The binder covered a largely helical surface, with a tryptophan among acidic and nonpolar side chains and loops from both ends of the chain around it. This surface belonged to an extradiol ring-cleavage dioxygenase LigAB LigA subunit domain-containing protein from Chloroflexota.

Target sequence: MPTRGIDELVWMALTDSAFREQLLNGHRREVLASLSLTEMEQQAVMAVKADTLEDFAGALCRPAFSMVACL

Starting antibody Fv: VH: QVQLVQSGAEVKKPGASVKVSCKAFGYTSTGDLLHWVRQAPGQGLEWVGWITPDGIITNYAQKFQGRVTMTRDTSISTAYMELSRLRSDDTAVYYCARSTFDYRTGRFFDYWGQGTMVTVSS VL: DIQMTQSPSSVSASVGDRVTIACRASQSIDSYLNWYQQRPGKAPQLLIYAASTLQSGVPSRFSGSGSGTDFTLTINSLQPEDFATYYCQQSRILSATFGGGTKLEIK

Here is the predicted structure of the unmutated complex.
Amino acid sequence: MPTRGIDELVWMALTDSAFREQLLNGHRREVLASLSLTEMEQQAVMAVKADTLEDFAGALCRPAFSMVACL
Amino acid sequence: QVQLVQSGAEVKKPGASVKVSCKAFGYTSTGDLLHWVRQAPGQGLEWVGWITPDGIITNYAQKFQGRVTMTRDTSISTAYMELSRLRSDDTAVYYCARSTFDYRTGRFFDYWGQGTMVTVSS
Amino acid sequence: DIQMTQSPSSVSASVGDRVTIACRASQSIDSYLNWYQQRPGKAPQLLIYAASTLQSGVPSRFSGSGSGTDFTLTINSLQPEDFATYYCQQSRILSATFGGGTKLEIK
Repeated sequence: MPTRGIDELVWMALTDSAFREQLLNGHRREVLASLSLTEMEQQAVMAVKADTLEDFAGALCRPAFSMVACL
Repeated sequence: QVQLVQSGAEVKKPGASVKVSCKAFGYTSTGDLLHWVRQAPGQGLEWVGWITPDGIITNYAQKFQGRVTMTRDTSISTAYMELSRLRSDDTAVYYCARSTFDYRTGRFFDYWGQGTMVTVSS
Repeated sequence: DIQMTQSPSSVSASVGDRVTIACRASQSIDSYLNWYQQRPGKAPQLLIYAASTLQSGVPSRFSGSGSGTDFTLTINSLQPEDFATYYCQQSRILSATFGGGTKLEIK
């Protein structure tokens, strides 16, 4: 079974510092283009307002989005 | 191919600290988390924590919070786990293990270090 | 946190027997369940990932099944080299959790 697109998003942000910076510093839509998010997932991700990966992931830490995000 | 090689066995007294190293060979072919897992003699596997490849973000099991510090020196592809205020029940083999992401299967520990025995005795 | 309960804690069996080891998660982990084999004095080795997929090089006498909370590892036709301890591990969340282990002893 494929993993959720938000799981992959969080993994990329944990393991690629350039990706993490662009995710948090105003370039989010651009980095999401490389991921297979559903429209609902993309809307949820774009709505998050956070300055750190920990706060960003915490907003997505739920079964409907991503349990990988529960840092 | 990734290989994880750990530092040698340590003998410590209660109250001391120990710092175990884990050097990666065949590095940078994957973005992965590095985990530390320990095993007391005759006991099961116990997760200690993980650290990101750049060393910026760590996550520790609550049992070790305040006593463990994980760091990286990326210039030599080496990760460290330091455990302070040692007590006899910290006697264990300490493993480093790489966690990788696969879109089909999630995450698993496919590469393990050989283990470092840390003995804490008075 | 997700707790993993493994049973039995030990089992004695003869060469040729079929052995079944159970692992239960405290909440659903979908199919994010791995099995490791640890031979005495060695690091654990990945045996099965994603509940039922055999790692490369693992003999076909090993199989895994289950989803949600209940999982099994089965060894068909037990061999002497299968003497080891077996661990399940959830990967639903990044804070890995292992079962308590099952020590398999050959009679």

All structures and binding effects described here were inferred by computation, not observed in experiments. Numbering is sequential along each chain, without an antibody scheme. Antibody residues are marked heavy or light, and all others are the target's.

At the start, heavy L33, heavy F101, heavy R107 and light L94 surrounded W11, while CDR-H2 lay across L14, T15 and R20. Each variant was made from the best design so far, the incumbent, and compared with it.

Heavy G31Y replaced a CDR-H1 glycine whose backbone hydrogen-bonded to W11. Predicted affinity decreased sharply, and no reliable pose emerged. A bulky ring probably could not fit where the loop ran so close to the target.

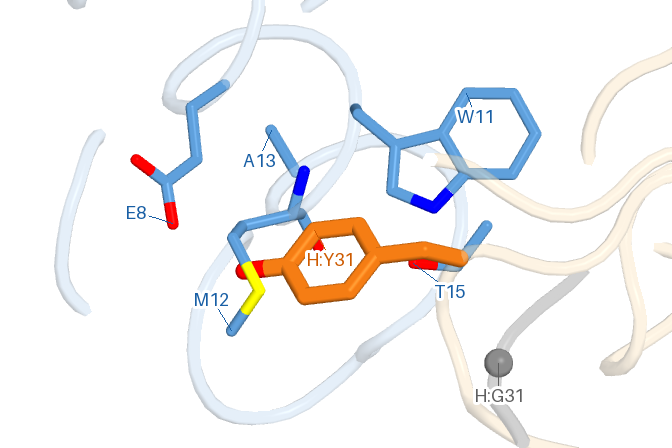
Heavy G31Y placed on the incumbent's pose near W11 and T15, with the old residue gray, the new one orange and target residues blue. In every panel, a dashed line is a polar contact in that particular model; some don't hold up in repeat predictions, and the text doesn't count them.

Heavy Y103A shortened a CDR-H3 residue that shared a main-chain hydrogen bond with T3. Predicted binding was stronger, and this variant became the incumbent. The alanine only grazed E8, and light Y32 no longer rested against T3. These contacts did not explain the gain, though the tyrosine may have been awkward to accommodate.

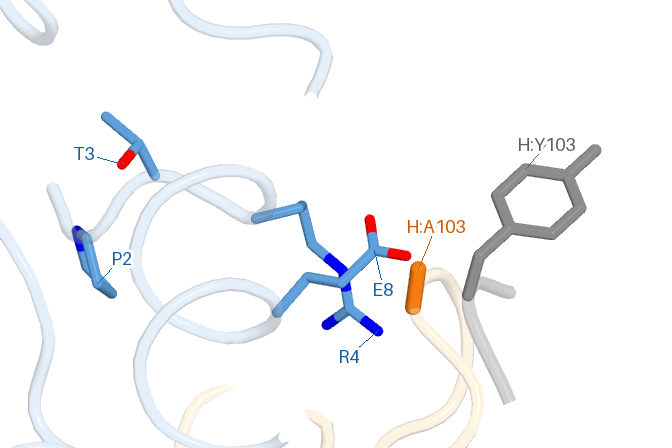
Heavy Y103A beside target P2, T3, R4 and E8.

Heavy F101E/A103Y came with light Y32S. Heavy F101 had lain against D7, E8 and W11, while heavy A103 had brushed E8 and light Y32 had brushed D7. The calculation strongly disfavored the combination. The tyrosine met T3 and E8, but the glutamate hardly reached W11 and the serine made no lasting contact. Heavy G31 lost its hydrogen bond, and light R92 came near the similarly charged R4. Exchanging an aromatic ring for an acid beside acidic target residues was a plausible cause, though not an isolated one.

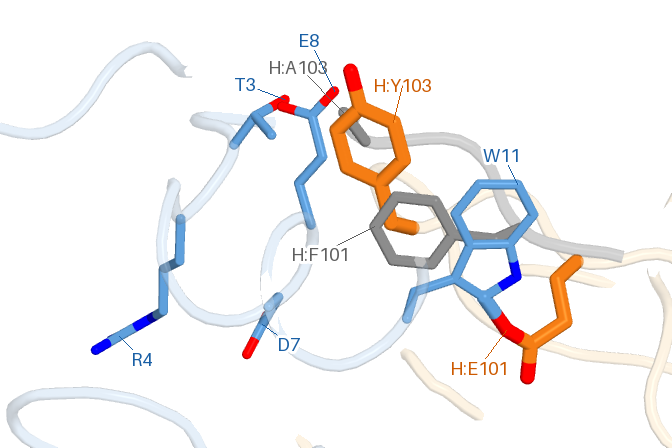
Heavy F101E/A103Y with target T3, R4, D7, E8 and W11.

Heavy G31A added a methyl group to the glycine bonded to W11. Predicted affinity was essentially unchanged, so the incumbent stayed. The backbone bond survived, and heavy I57 gained contact with E54. Apparently there was room for a very small side chain.

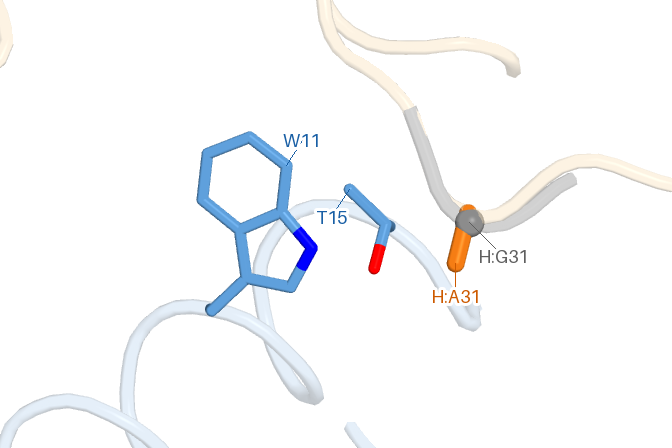
Heavy G31A next to target W11 and T15.

Heavy P53A/I57A/T100V altered a CDR-H2 proline resting on T15, an isoleucine against R20 and L53, and a CDR-H3 threonine at the edge of W11. Predicted binding was far weaker. The complex could not be modelled with confidence. Trimming both CDR-H2 side chains may have removed needed nonpolar packing, but the individual effects were not separated.

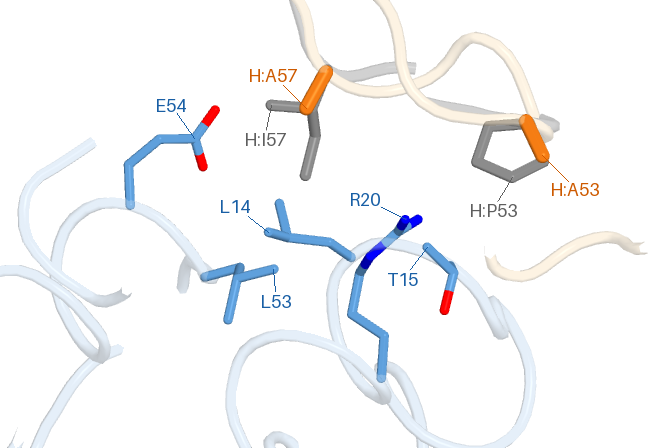
Heavy P53A/I57A set on the incumbent's pose, with target L14, T15, R20 and L53.

Heavy S99V changed a CDR-H3 serine that only skimmed W11. The calculation showed no real preference, and the serine was retained. The valine did settle against W11, a reminder that a closer contact need not raise predicted affinity.

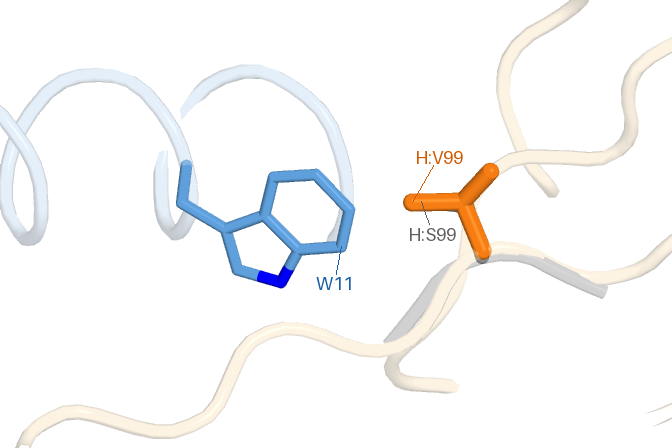
Heavy S99V beside target W11.

In heavy I56G/T100V/F101M, the isoleucine had lightly touched R20, the threonine had grazed W11, and the phenylalanine had covered D7, E8 and W11. Predicted affinity was much lower. The antibody shifted, and none of the new residues held a steady contact. Loss of the aromatic ring or a more flexible CDR-H2 could have contributed.

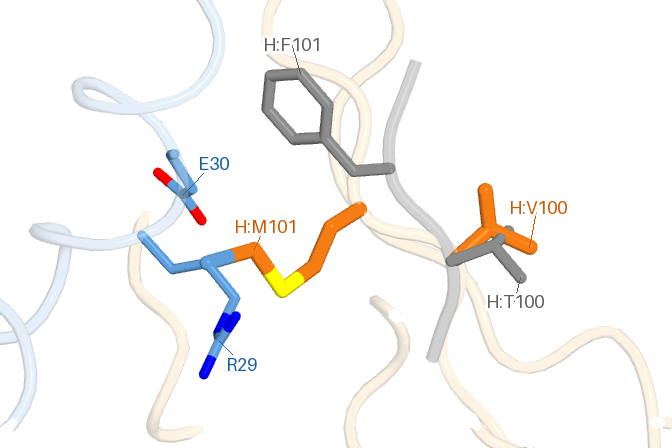
Heavy T100V/F101M near target R29 and E30, with the incumbent superimposed on the variant's pose.

Heavy I57D put an acid in place of the isoleucine lying against R20 and L53. This mutation was heavily disfavored by the calculation and gave no dependable pose. Although aspartate can pair with arginine, this site probably needed a nonpolar surface to cover L53.

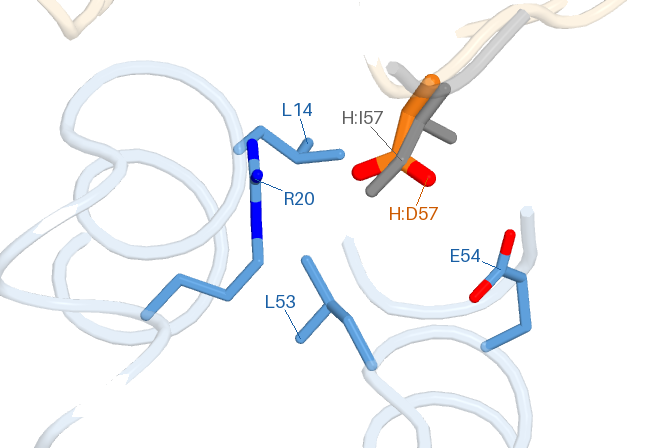
Heavy I57D overlaid on the incumbent's pose, among target L14, R20, L53 and E54.

Heavy T30H changed a CDR-H1 threonine with no consistent target contact. Predicted binding stayed about level, and the mutation was not kept. The histidine also found no partner, which likely explained its small effect.

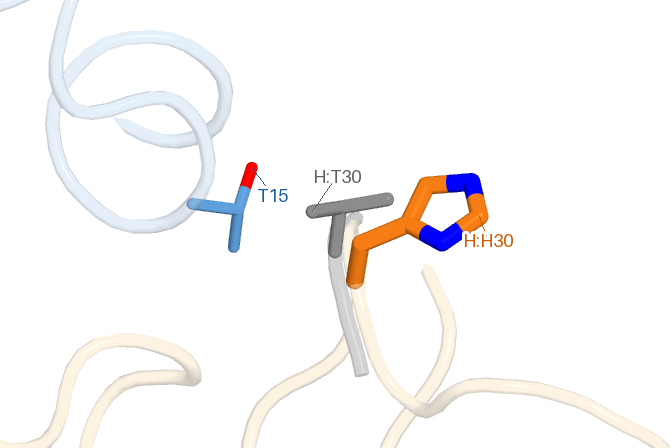
Heavy T30H shown with target T15.

Heavy D32Y replaced a CDR-H1 aspartate in marginal contact with W11 and T15. Predicted affinity increased, and the mutation joined heavy Y103A in the incumbent. The tyrosine itself touched those residues just as lightly, but heavy T30 now leaned on D16 and heavy G31 formed a main-chain hydrogen bond with T15. The benefit seemed indirect, perhaps arising from a better-seated loop.

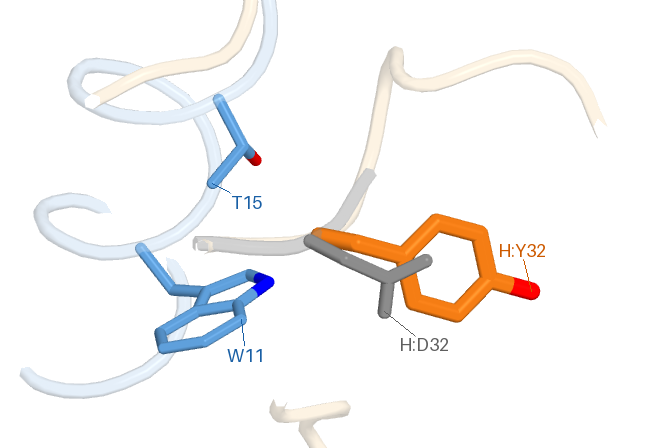
Heavy D32Y alongside target W11 and T15.

Heavy G31D introduced a charge at the glycine now bonded to both W11 and T15. A large decrease in predicted affinity followed. The bond to W11 remained, but the one to T15 disappeared, as did the contacts of heavy T30 with D16 and heavy L33 with T15. Heavy I57 picked up contact with R20. The aspartate probably pushed the loop off T15.

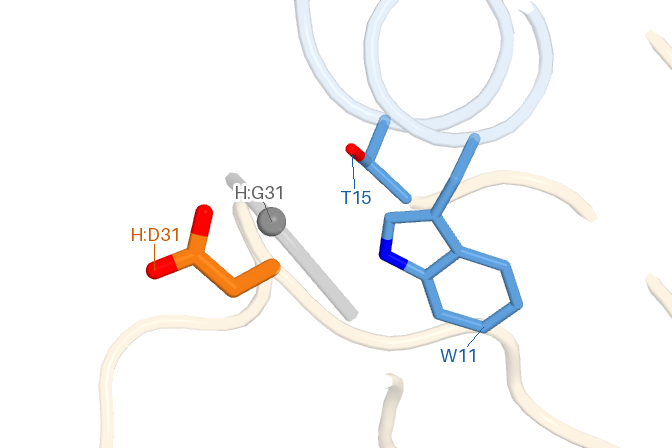
Heavy G31D with target W11 and T15.

Heavy G31L put a nonpolar side chain at the same glycine, beside W11 and T15. Predicted binding was weaker, though the loss was smaller than with aspartate. The same contacts were lost and gained. Together with the tyrosine and alanine variants, this suggested that size was the main constraint, with charge perhaps adding a penalty.

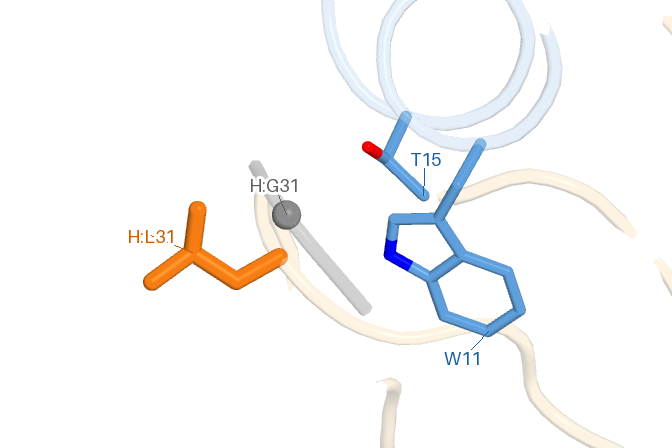
Heavy G31L with target W11 and T15.

Heavy R107K exchanged the CDR-H3 arginine resting on W11 for another basic residue. Predicted affinity hardly moved, and the arginine stayed. The lysine had no stable contact, heavy G31 lost its bond to W11, heavy F101 traded E8 for V68, and light R92 left M67 for a salt bridge with D7. The gains may have offset the losses.

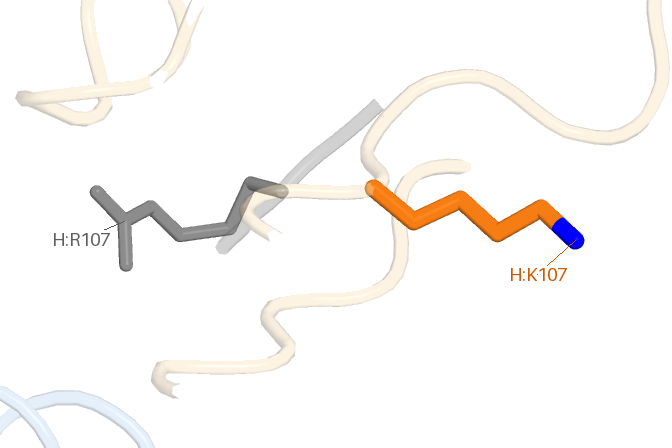
Heavy R107K, with the incumbent superimposed on the variant's pose.

Heavy T52R lengthened a CDR-H2 residue that sat against L14. The calculation disfavored it by a wide margin, and no trustworthy pose was found. A long, charged side chain was probably a poor match for this close, nonpolar contact.

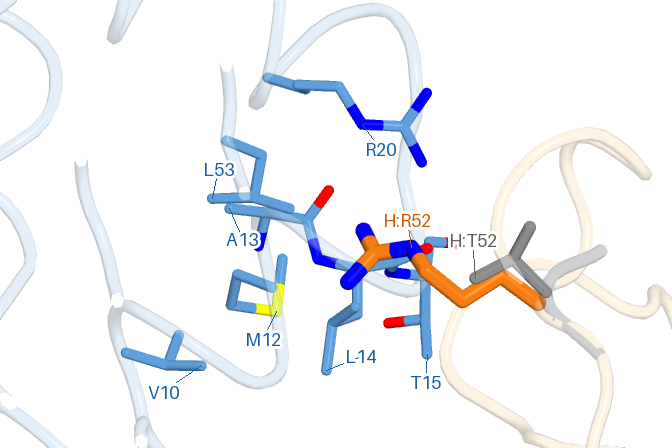
Heavy T52R placed on the incumbent's pose near target L14, T15, R20 and L53.

Heavy D54A was combined with light D30N/L94V. Heavy D54 had formed a salt bridge with R20, light L94 had nestled against W11 and V68, and light D30 had lacked a regular partner. Predicted binding was much weaker. The antibody adopted a different pose, with heavy A54 against E8, light N30 grazing E21, and light V94 touching F19 and hydrogen-bonding to Q22. Losing the salt bridge, the leucine's reach or both may have undermined the original arrangement.

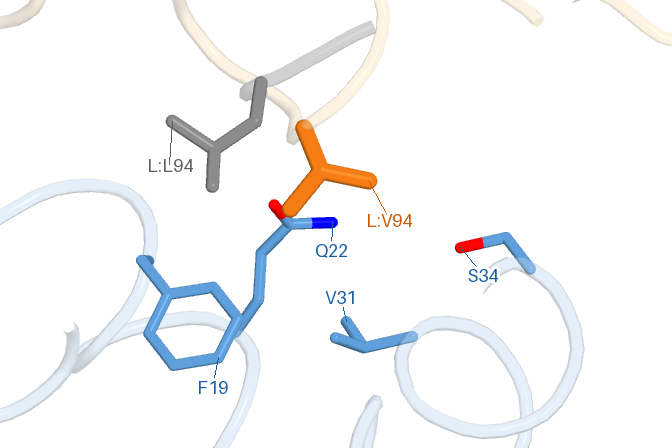
Light L94V near target F19 and Q22, with the incumbent superimposed on the variant's pose.

Heavy T100V/T105G came with light S95R in CDR-L3. Of the old residues, only heavy T100 had touched the target, and only faintly, at W11. Predicted affinity was higher, and all three mutations entered the incumbent. The valine brushed W11, the glycine M1 and the arginine L71, while light S31 gained packing against M1. Small adjustments around the rim may have added up, but no single mutation could be credited.

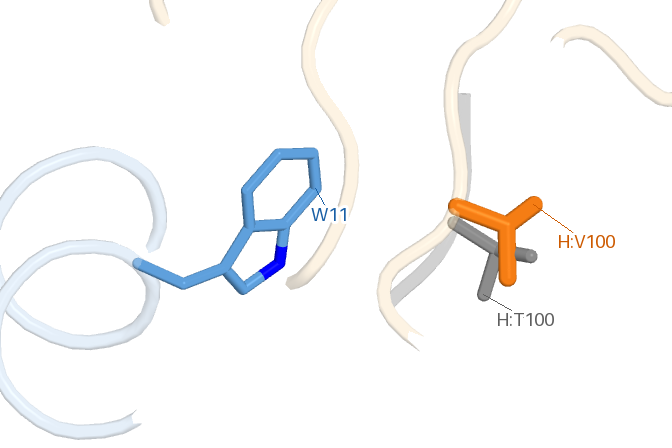
Heavy T100V next to target W11.

Heavy T30K/D102Y/G105R replaced a threonine lying against D16, an aspartate without steady contact and the glycine that skimmed M1. Predicted affinity was about the same, leaving the incumbent in place. The lysine kept the contact with D16 and added a salt bridge, but the other new residues engaged nothing consistently, and light S31 lost M1. That loss may have cancelled any benefit, and salt bridges near solvent often contribute little.

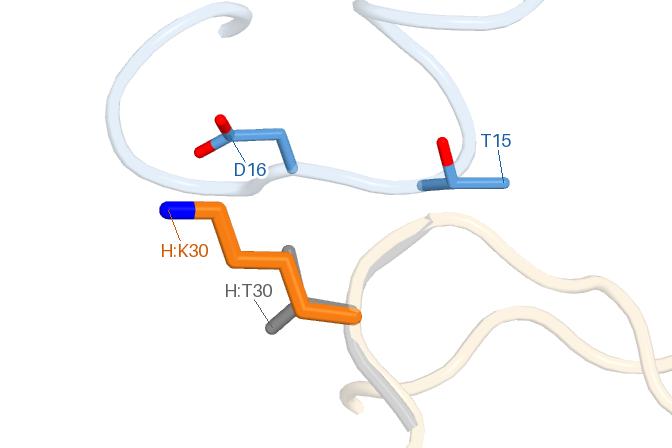
Heavy T30K beside target T15 and D16.

The best design overall carried heavy D32Y/T100V/Y103A/T105G and light S95R. Its predicted binding was far stronger than that of the start, and its interface was modelled with confidence.

Final sequence: VH: QVQLVQSGAEVKKPGASVKVSCKAFGYTSTGYLLHWVRQAPGQGLEWVGWITPDGIITNYAQKFQGRVTMTRDTSISTAYMELSRLRSDDTAVYYCARSVFDARGGRFFDYWGQGTMVTVSS VL: DIQMTQSPSSVSASVGDRVTIACRASQSIDSYLNWYQQRPGKAPQLLIYAASTLQSGVPSRFSGSGSGTDFTLTINSLQPEDFATYYCQQSRILRATFGGGTKLEIK

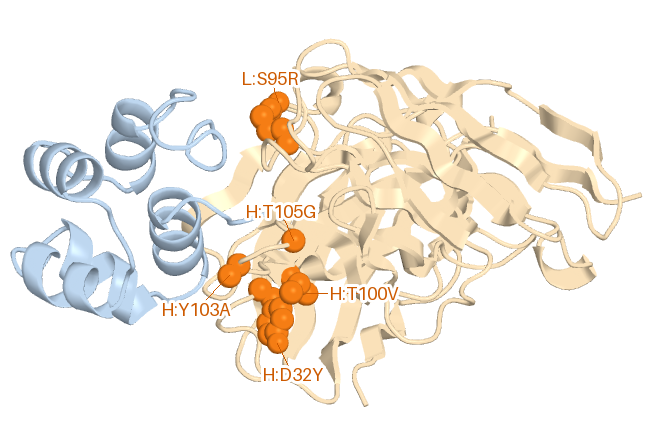
The whole final complex, with the target pale blue, the antibody pale orange and side chains that differ from the start as orange spheres.

For this target, the predictions favored enclosing W11 with nonpolar side chains at heavy L33 and light L94 and an aromatic ring at heavy F101. Heavy R107 also met W11 and paired with D7, although lysine was tolerated there. In CDR-H2, heavy W50, T52, P53 and I57, all antibody residues, covered the target patch around L14, T15 and L53, and the acid at heavy D54 paired with R20. Single mutations supported a compact residue at heavy 52 and a nonpolar one at heavy 57, whereas the evidence for heavy 53, heavy 54, heavy 101 and light 94 came only from combinations. The light chain completed the rim against M1, M67 and V68.

The calculations also favored a close approach of CDR-H1 to W11 and T15, with glycine or at most alanine at heavy 31 and tyrosine over aspartate at heavy 32. At heavy 103 they preferred alanine to tyrosine, and a backbone hydrogen bond to T3 was present in the final model. They argued against bulk or acid at heavy 31, arginine at heavy 52, aspartate at heavy 57, and combinations that stripped away the central packing side chains.